# A helical minibinder against the acetyltransferase YjaB

A phenylalanine stands out from one helix of YjaB, a putative N-acetyltransferase from Alphaproteobacteria. Its ring belongs to a site that mixes hydrophobic surface with acidic side chains, and a 68-residue minibinder meets that site with two helices. All the structures and binding effects described here are computed predictions, and none has been measured.

Target sequence: MNDTTSLIRAYQPEDIEPVMAVWAAANALAHPFLETVFVVEVERSIREDFLPISETYVLEDKDQVIGFIALIGNQIGGLFLDPACHRRGYGRALVDHAVTLKGPLKVEVFRENAIGRPFYEGCGFERIEDEFHAPSGQMNRKMAMPGA

Starting binder: SEIEDLLRQLMMAIQAAMDTLQMPKDVTDAGGGEAGEAEKRRLRAILARLLANLRELRRRLREARARQ

Every mutation is in the binder, and each variant is compared with its parent, the best design up to that point.

## Along the two binder helices

Alanine 13 to threonine, together with proline 24 to isoleucine, likely favors complex formation by a wide margin. Neither original residue keeps steady contact with the target. Now Thr13 grazes the target's His133, and Ile24 rests against its Glu35. The binder also shifts, bringing its Leu7 onto target Phe50 and its Arg8 against target Gln75 and into a salt bridge with Glu108. Proline lacks the backbone hydrogen that a helix needs for hydrogen bonding, so replacing it may steady the first helix, although the two mutations cannot be judged separately. This variant becomes the parent.

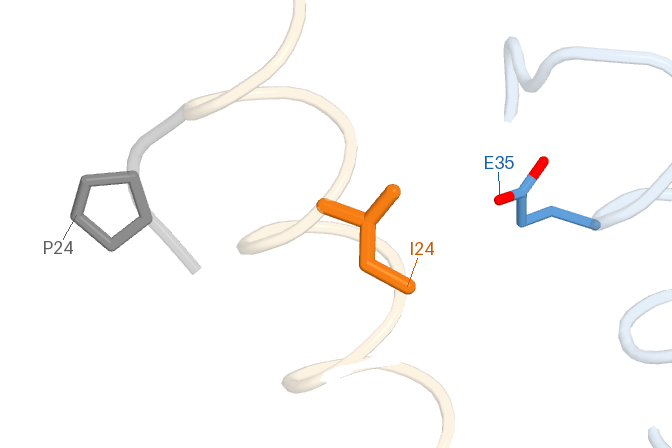
Proline 24 to isoleucine beside target Glu35, with the old binder laid onto the new pose, the old side chain in gray, the new one in orange and target residues in blue. The close-ups each come from a single predicted structure, whose polar contacts are dashed; some don't hold up in repeat predictions, and the text doesn't count them.

In the variant with methionine 12 to phenylalanine and aspartate 19 to glutamate, the predicted interaction is weakened. Phe12 keeps methionine's contacts with target Glu108, Val109 and Phe110 and adds His133 and Asn140. Where Asp19 only skimmed the target's Phe110 and Gln138, Glu19 lies against Phe110 and hydrogen bonds to Asn113. These added contacts do not explain the loss, and the parent stays.

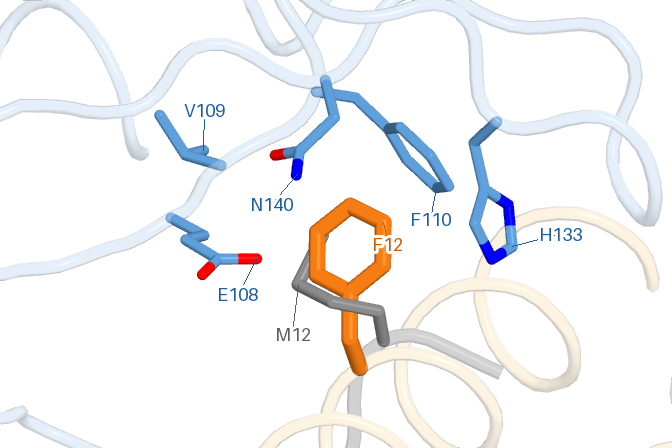
Methionine 12 to phenylalanine among target Glu108, Val109, Phe110, His133 and Asn140.

Change arginine 58 to tyrosine and the design ends up a much weaker binder in the prediction. From the second helix, Arg58 formed salt bridges with target Glu48 and Asp49, despite the target's positive Arg44 nearby. Neutral Tyr58 instead meets target Phe38 and hydrogen bonds to Glu41. The whole binder shifts, and its Ile14 loses touch with target Val42. The arginine probably helps hold the binder in register on this acidic patch, and it is retained.

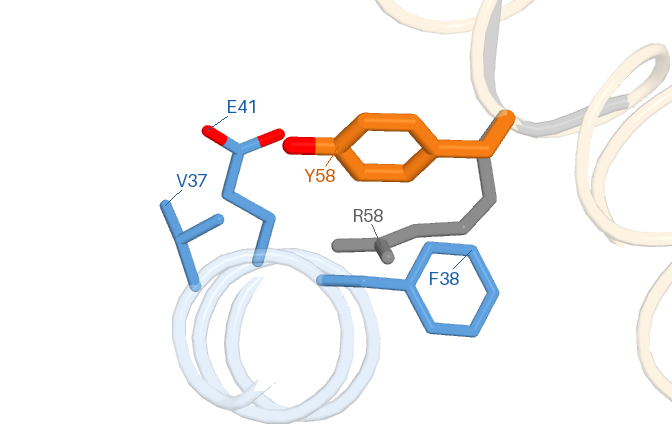
Arginine 58 to tyrosine near target Val37, Phe38 and Glu41, with the old binder laid onto the new pose.

Glutamine 15 to phenylalanine likely leaves complex formation unaffected. The new ring on the first helix keeps glutamine's contact with target Phe110 and also reaches Phe80. Aromatic neighbors seem a natural match for it, but they bring no clear computed benefit, and Gln15 remains.

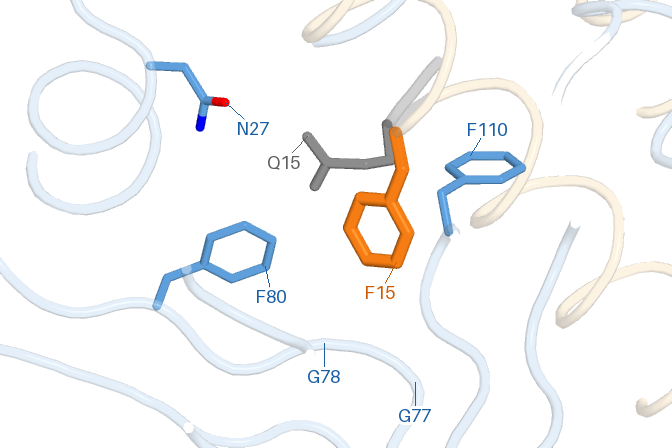
Glutamine 15 to phenylalanine near target Asn27, Gly77, Phe80 and Phe110.

With methionine 12 to aspartate and leucine 51 to tyrosine, the modelled interaction is greatly weakened. Asp12 gives up methionine's packing and puts a negative charge beside target Glu108, which loses its salt bridge to binder Arg8. Tyr51 touches target Phe38 and Glu41 as leucine did, but binder Arg55 no longer pairs with Glu41. Charge repulsion is a plausible cause, though the bulkier tyrosine may contribute. Neither mutation is kept.

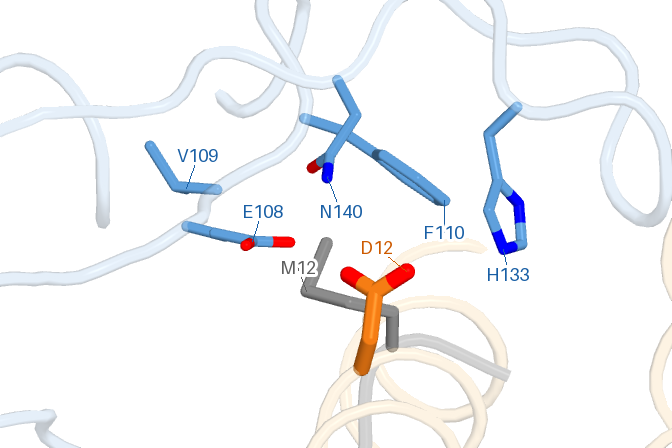
Methionine 12 to aspartate beside target Glu108, Val109 and Phe110.

## The charged rim

Change arginine 55 to lysine and the design is expected to bind much like the parent. Lys55 still lies against target Glu41 but does not make arginine's salt bridge, while binder Leu21 gains contact with target Phe38. This particular ion pair appears dispensable, at least while a positive side chain remains. The parent keeps Arg55.

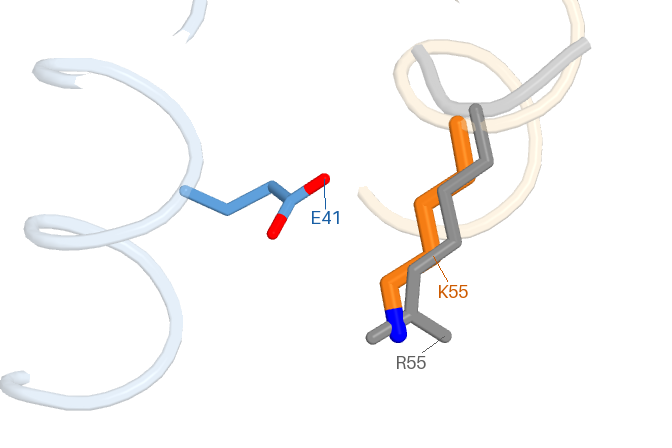
Arginine 55 to lysine beside target Glu41.

Methionine 23 to lysine, paired with asparagine 53 to glutamate, likely favors complex formation. Met23 had no lasting partner, whereas Lys23 forms a salt bridge with Glu112 in a target loop. Glu53 sits on target Pro135 just as asparagine did, and binder Ile46 now reaches target Ser136. The new charge pair is an appealing explanation, but glutamate also suits a helix better than asparagine does, so either mutation could help. Both pass into the new parent.

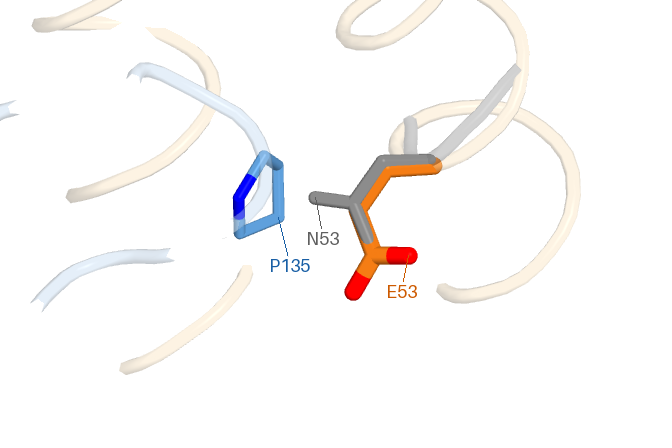
Asparagine 53 to glutamate beside target Pro135.

In the arginine 62 to lysine variant, the predicted interaction is preserved. Arg62, near the end of the second helix, formed salt bridges with target Glu48 and Asp49, while Lys62 finds no steady partner. Binder Arg58 engages the same acids, which may explain why the loss costs so little. The parent is unchanged.

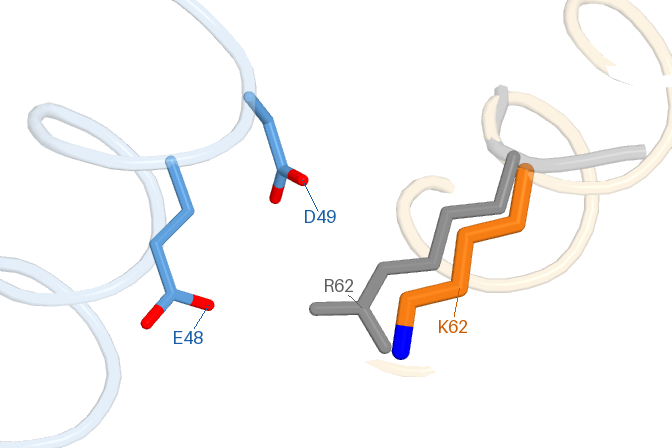
Arginine 62 to lysine near target Glu48 and Asp49.

Change isoleucine 46 to leucine and arginine 58 to tyrosine, and the computed result is a weaker binder. Leu46 keeps the contact with target Ser136. Tyr58 rests on target Ser45 but cannot replace the salt bridges to Glu48 and Asp49, and binder Lys23 also loses its pairing with target Glu112. Since tyrosine 58 was unfavorable on its own, it is the likelier cause here. Both mutations are set aside.

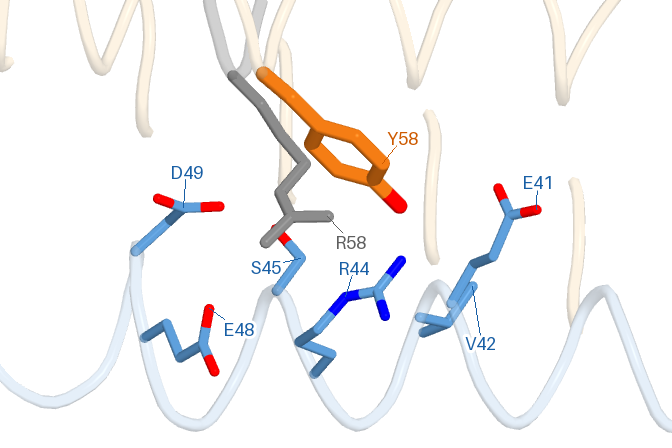
Arginine 58 to tyrosine near target Arg44, Ser45, Glu48 and Asp49.

## Side chains facing the target's loops

Methionine 12 to valine, with lysine 25 to phenylalanine, likely has little effect on complex formation. Val12 stays on target Phe110 and exchanges Glu108 for His133. Position 25 trades target Ala30 for the loop rings of His31 and Phe33. A smaller hydrophobic residue thus seems acceptable at position 12, unless the two mutations offset each other. Neither is carried forward.

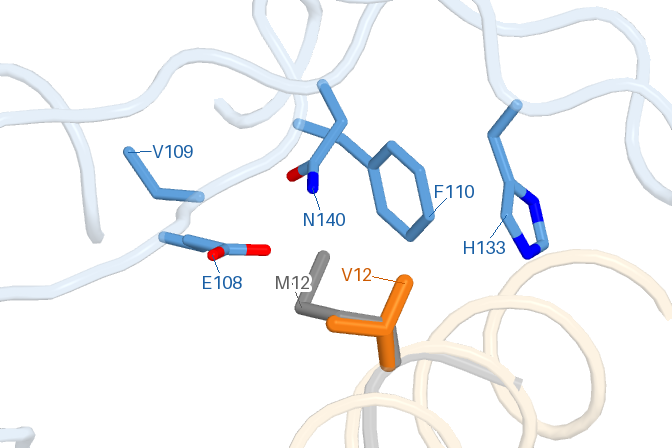
Methionine 12 to valine near target Glu108, Phe110 and His133.

In the leucine 50 to tyrosine variant, the modelled interaction is sharply weakened. Tyr50 retains leucine's contacts with target Pro135 and Ser136 and adds a hydrogen bond to the Ser136 backbone. On the other helix, however, binder Ile14 loses target Ile46, and binder Arg8 no longer nestles against target Glu108. The ring may be too large to sit beside this loop without disturbing the fit elsewhere, a cost that a hydrogen bond need not repay. Leu50 stays.

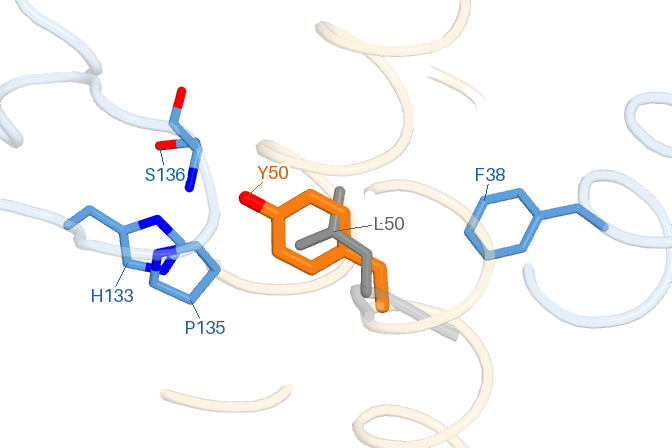
Leucine 50 to tyrosine among target Phe38, His133, Pro135 and Ser136.

Change leucine 21 to lysine and lysine 25 to phenylalanine, and predicted binding stays about level with the parent. Lys21 touches target Glu35 and Phe38 as leucine did, perhaps because lysine's long hydrocarbon stem can stand in for a nonpolar side chain. Position 25 moves from target Ala30 to His31, and binder Arg44 loses its salt bridge to target Glu35. The parent is retained.

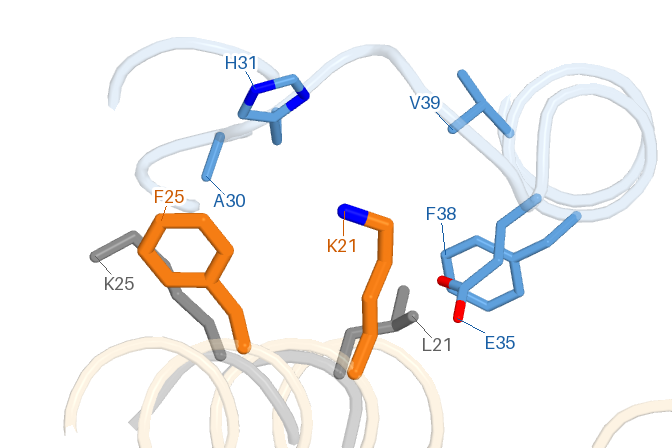
Leucine 21 to lysine and lysine 25 to phenylalanine near target Ala30, His31, Glu35 and Phe38.

## Around the target's Phe38 helix

Leucine 51 to methionine likely favors complex formation. Both side chains reach from the second helix to target Phe38 and Glu41, but methionine also touches Val42. Its longer, unbranched chain probably follows this surface more closely. Nearby contacts adjust as well: binder Leu21 and Lys25 gain target Phe33, while binder Ala17 loses Phe38. This mutation is made alone, so the gain can be assigned to it, and Met51 joins the parent.

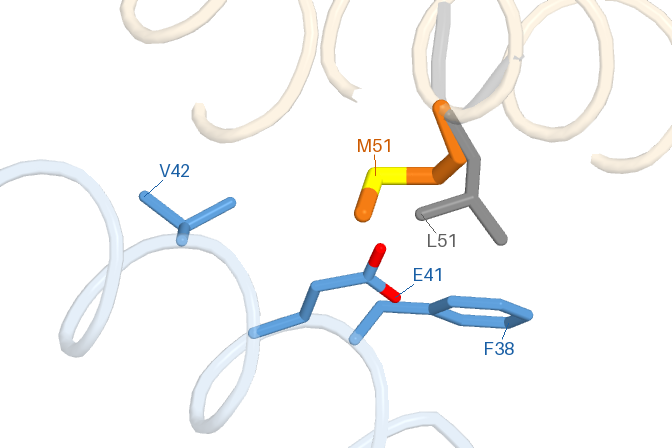
Leucine 51 to methionine beside target Phe38, Glu41 and Val42.

With glutamine 22 to tyrosine and arginine 44 to tyrosine, the computed interaction is preserved. Gln22 only brushed target Asn27 and Ala28, whereas Tyr22 hydrogen bonds to their backbone and lies against Asn27 and Leu34. At binder position 44, a salt bridge to target Glu35 becomes a hydrogen bond. A gain and a loss may cancel, or both may be minor. Neither tyrosine is kept.

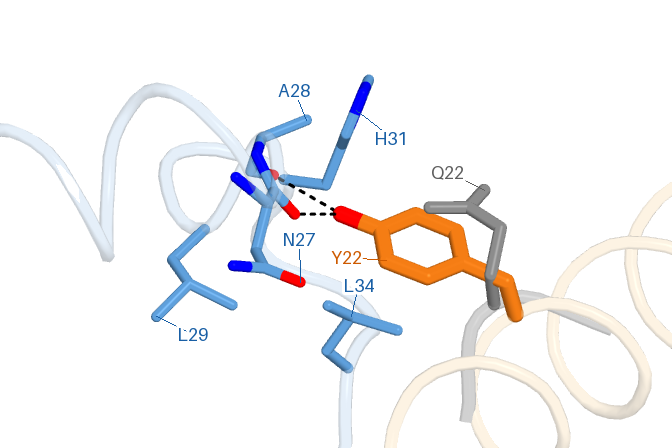
Glutamine 22 to tyrosine near target Asn27, Ala28 and Leu34.

Change methionine 51 to leucine and glutamate 53 to tyrosine, and the design is predicted to be a weaker binder. Leu51 no longer reaches target Val42, while Tyr53 simply takes over the contact with target Pro135. The earlier comparison at position 51 suggests that losing methionine could account for the decline, leaving tyrosine's own effect uncertain. The parent stands.

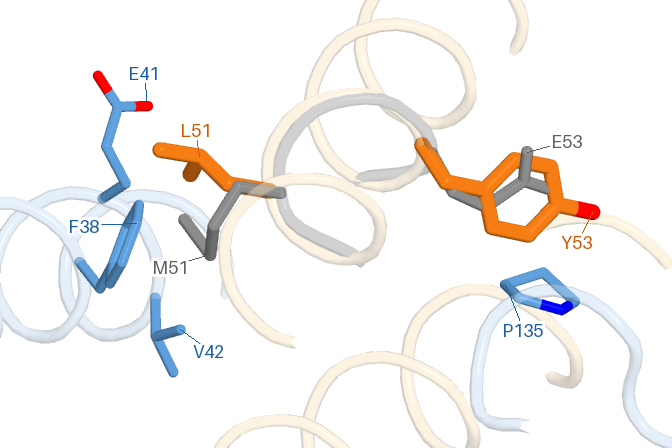
Methionine 51 to leucine and glutamate 53 to tyrosine with target Phe38, Glu41, Val42 and Pro135.

Leucine 21 to phenylalanine, combined with arginine 55 to asparagine, likely disfavors complex formation. Position 21 leaves target Phe33 and Glu35 for Leu29, Phe38 and Val39. Short, neutral Asn55 hardly reaches target Glu41, where arginine both made close contact and formed a salt bridge. Lysine was tolerated at position 55, so length or positive charge may matter there, but the ring at 21 could equally be responsible. Both mutations are dropped.

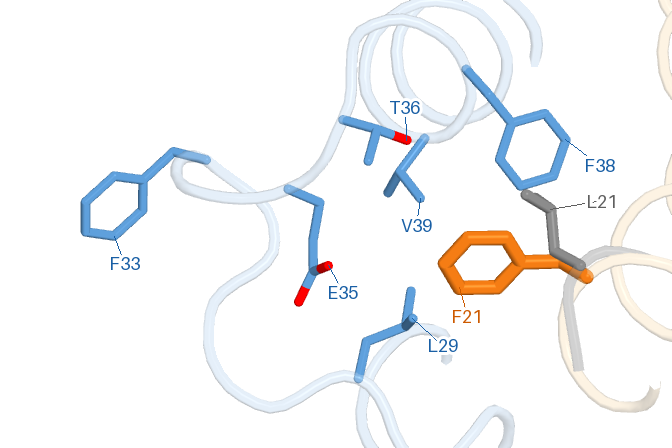
Leucine 21 to phenylalanine among target Leu29, Phe33, Glu35, Phe38 and Val39.

In the variant with isoleucine 14 to phenylalanine and methionine 51 to leucine, the predicted interaction is greatly weakened. Phe14 keeps target Val42 and Ile46 and adds Ser45, while Leu51 loses Val42. Binder Leu21 and Lys25 also come away from target Phe33. Losing methionine probably explains part of the decline, and its size hints that the ring at 14 crowds the target helix, although that mutation is not tested alone. The parent is kept.

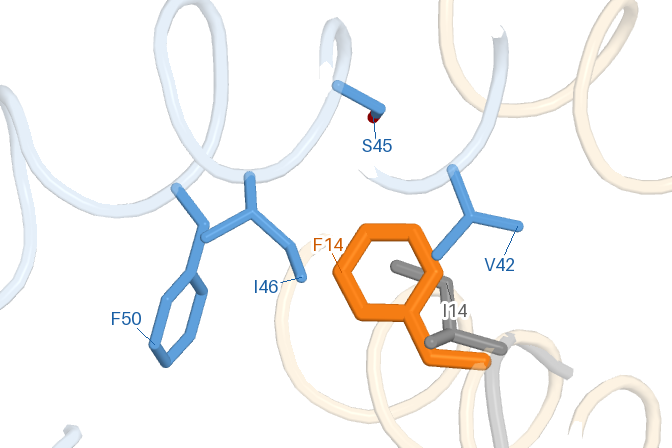
Isoleucine 14 to phenylalanine beside target Val42, Ser45, Ile46 and Phe50.

## The interface as a whole

The best design of the series carries Thr13, Lys23, Ile24, Met51 and Glu53. It is predicted to bind far better than the start, and its interface is modelled with confidence.

Final binder: SEIEDLLRQLMMTIQAAMDTLQKIKDVTDAGGGEAGEAEKRRLRAILARLMAELRELRRRLREARARQ

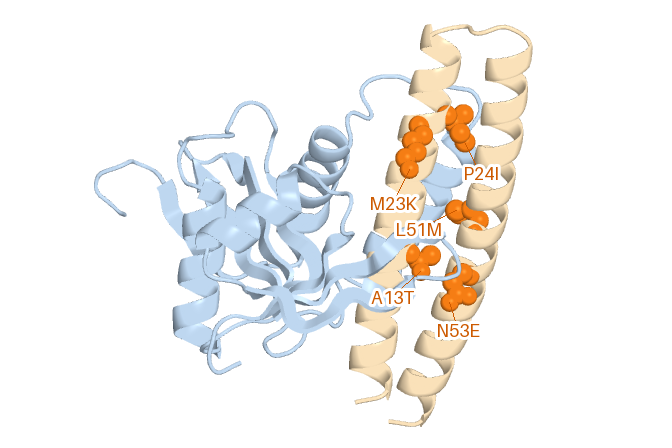
The whole final complex, with the target in pale blue, the binder in pale orange and the side chains that differ from the start as orange spheres.

The predictions favor a binder that covers this site with aliphatic side chains and methionines. Binder Leu7 and Met11 meet target Phe50, and binder Met18 lies among target Trp23, Leu29 and Val42, although no variant changes those positions. Among the tested positions, flexible methionine at 51 suits target Phe38 and Val42, and leucine at 50 suits the target's Pro135 loop. Paired mutations point less firmly to isoleucine at 14, methionine or valine at 12, and the combination of threonine at 13 with isoleucine in place of proline at 24.

Around that core, the predictions favor long, positive side chains facing the target's acids. Binder Arg58, opposite Glu48 and Asp49, has the clearest support. Binder Arg8 and Lys23 pair with target Glu108 and Glu112, respectively, and positions 55 and 62 accept either arginine or lysine.

The predictions argue against tyrosine at binder positions 50 and 58 and, more tentatively, against an acid at 12 or a bulky ring at 12 or 14. On this target, an aromatic replacement often touches more of the surface without improving computed binding, so matching shape and charge is a better guide than adding contacts.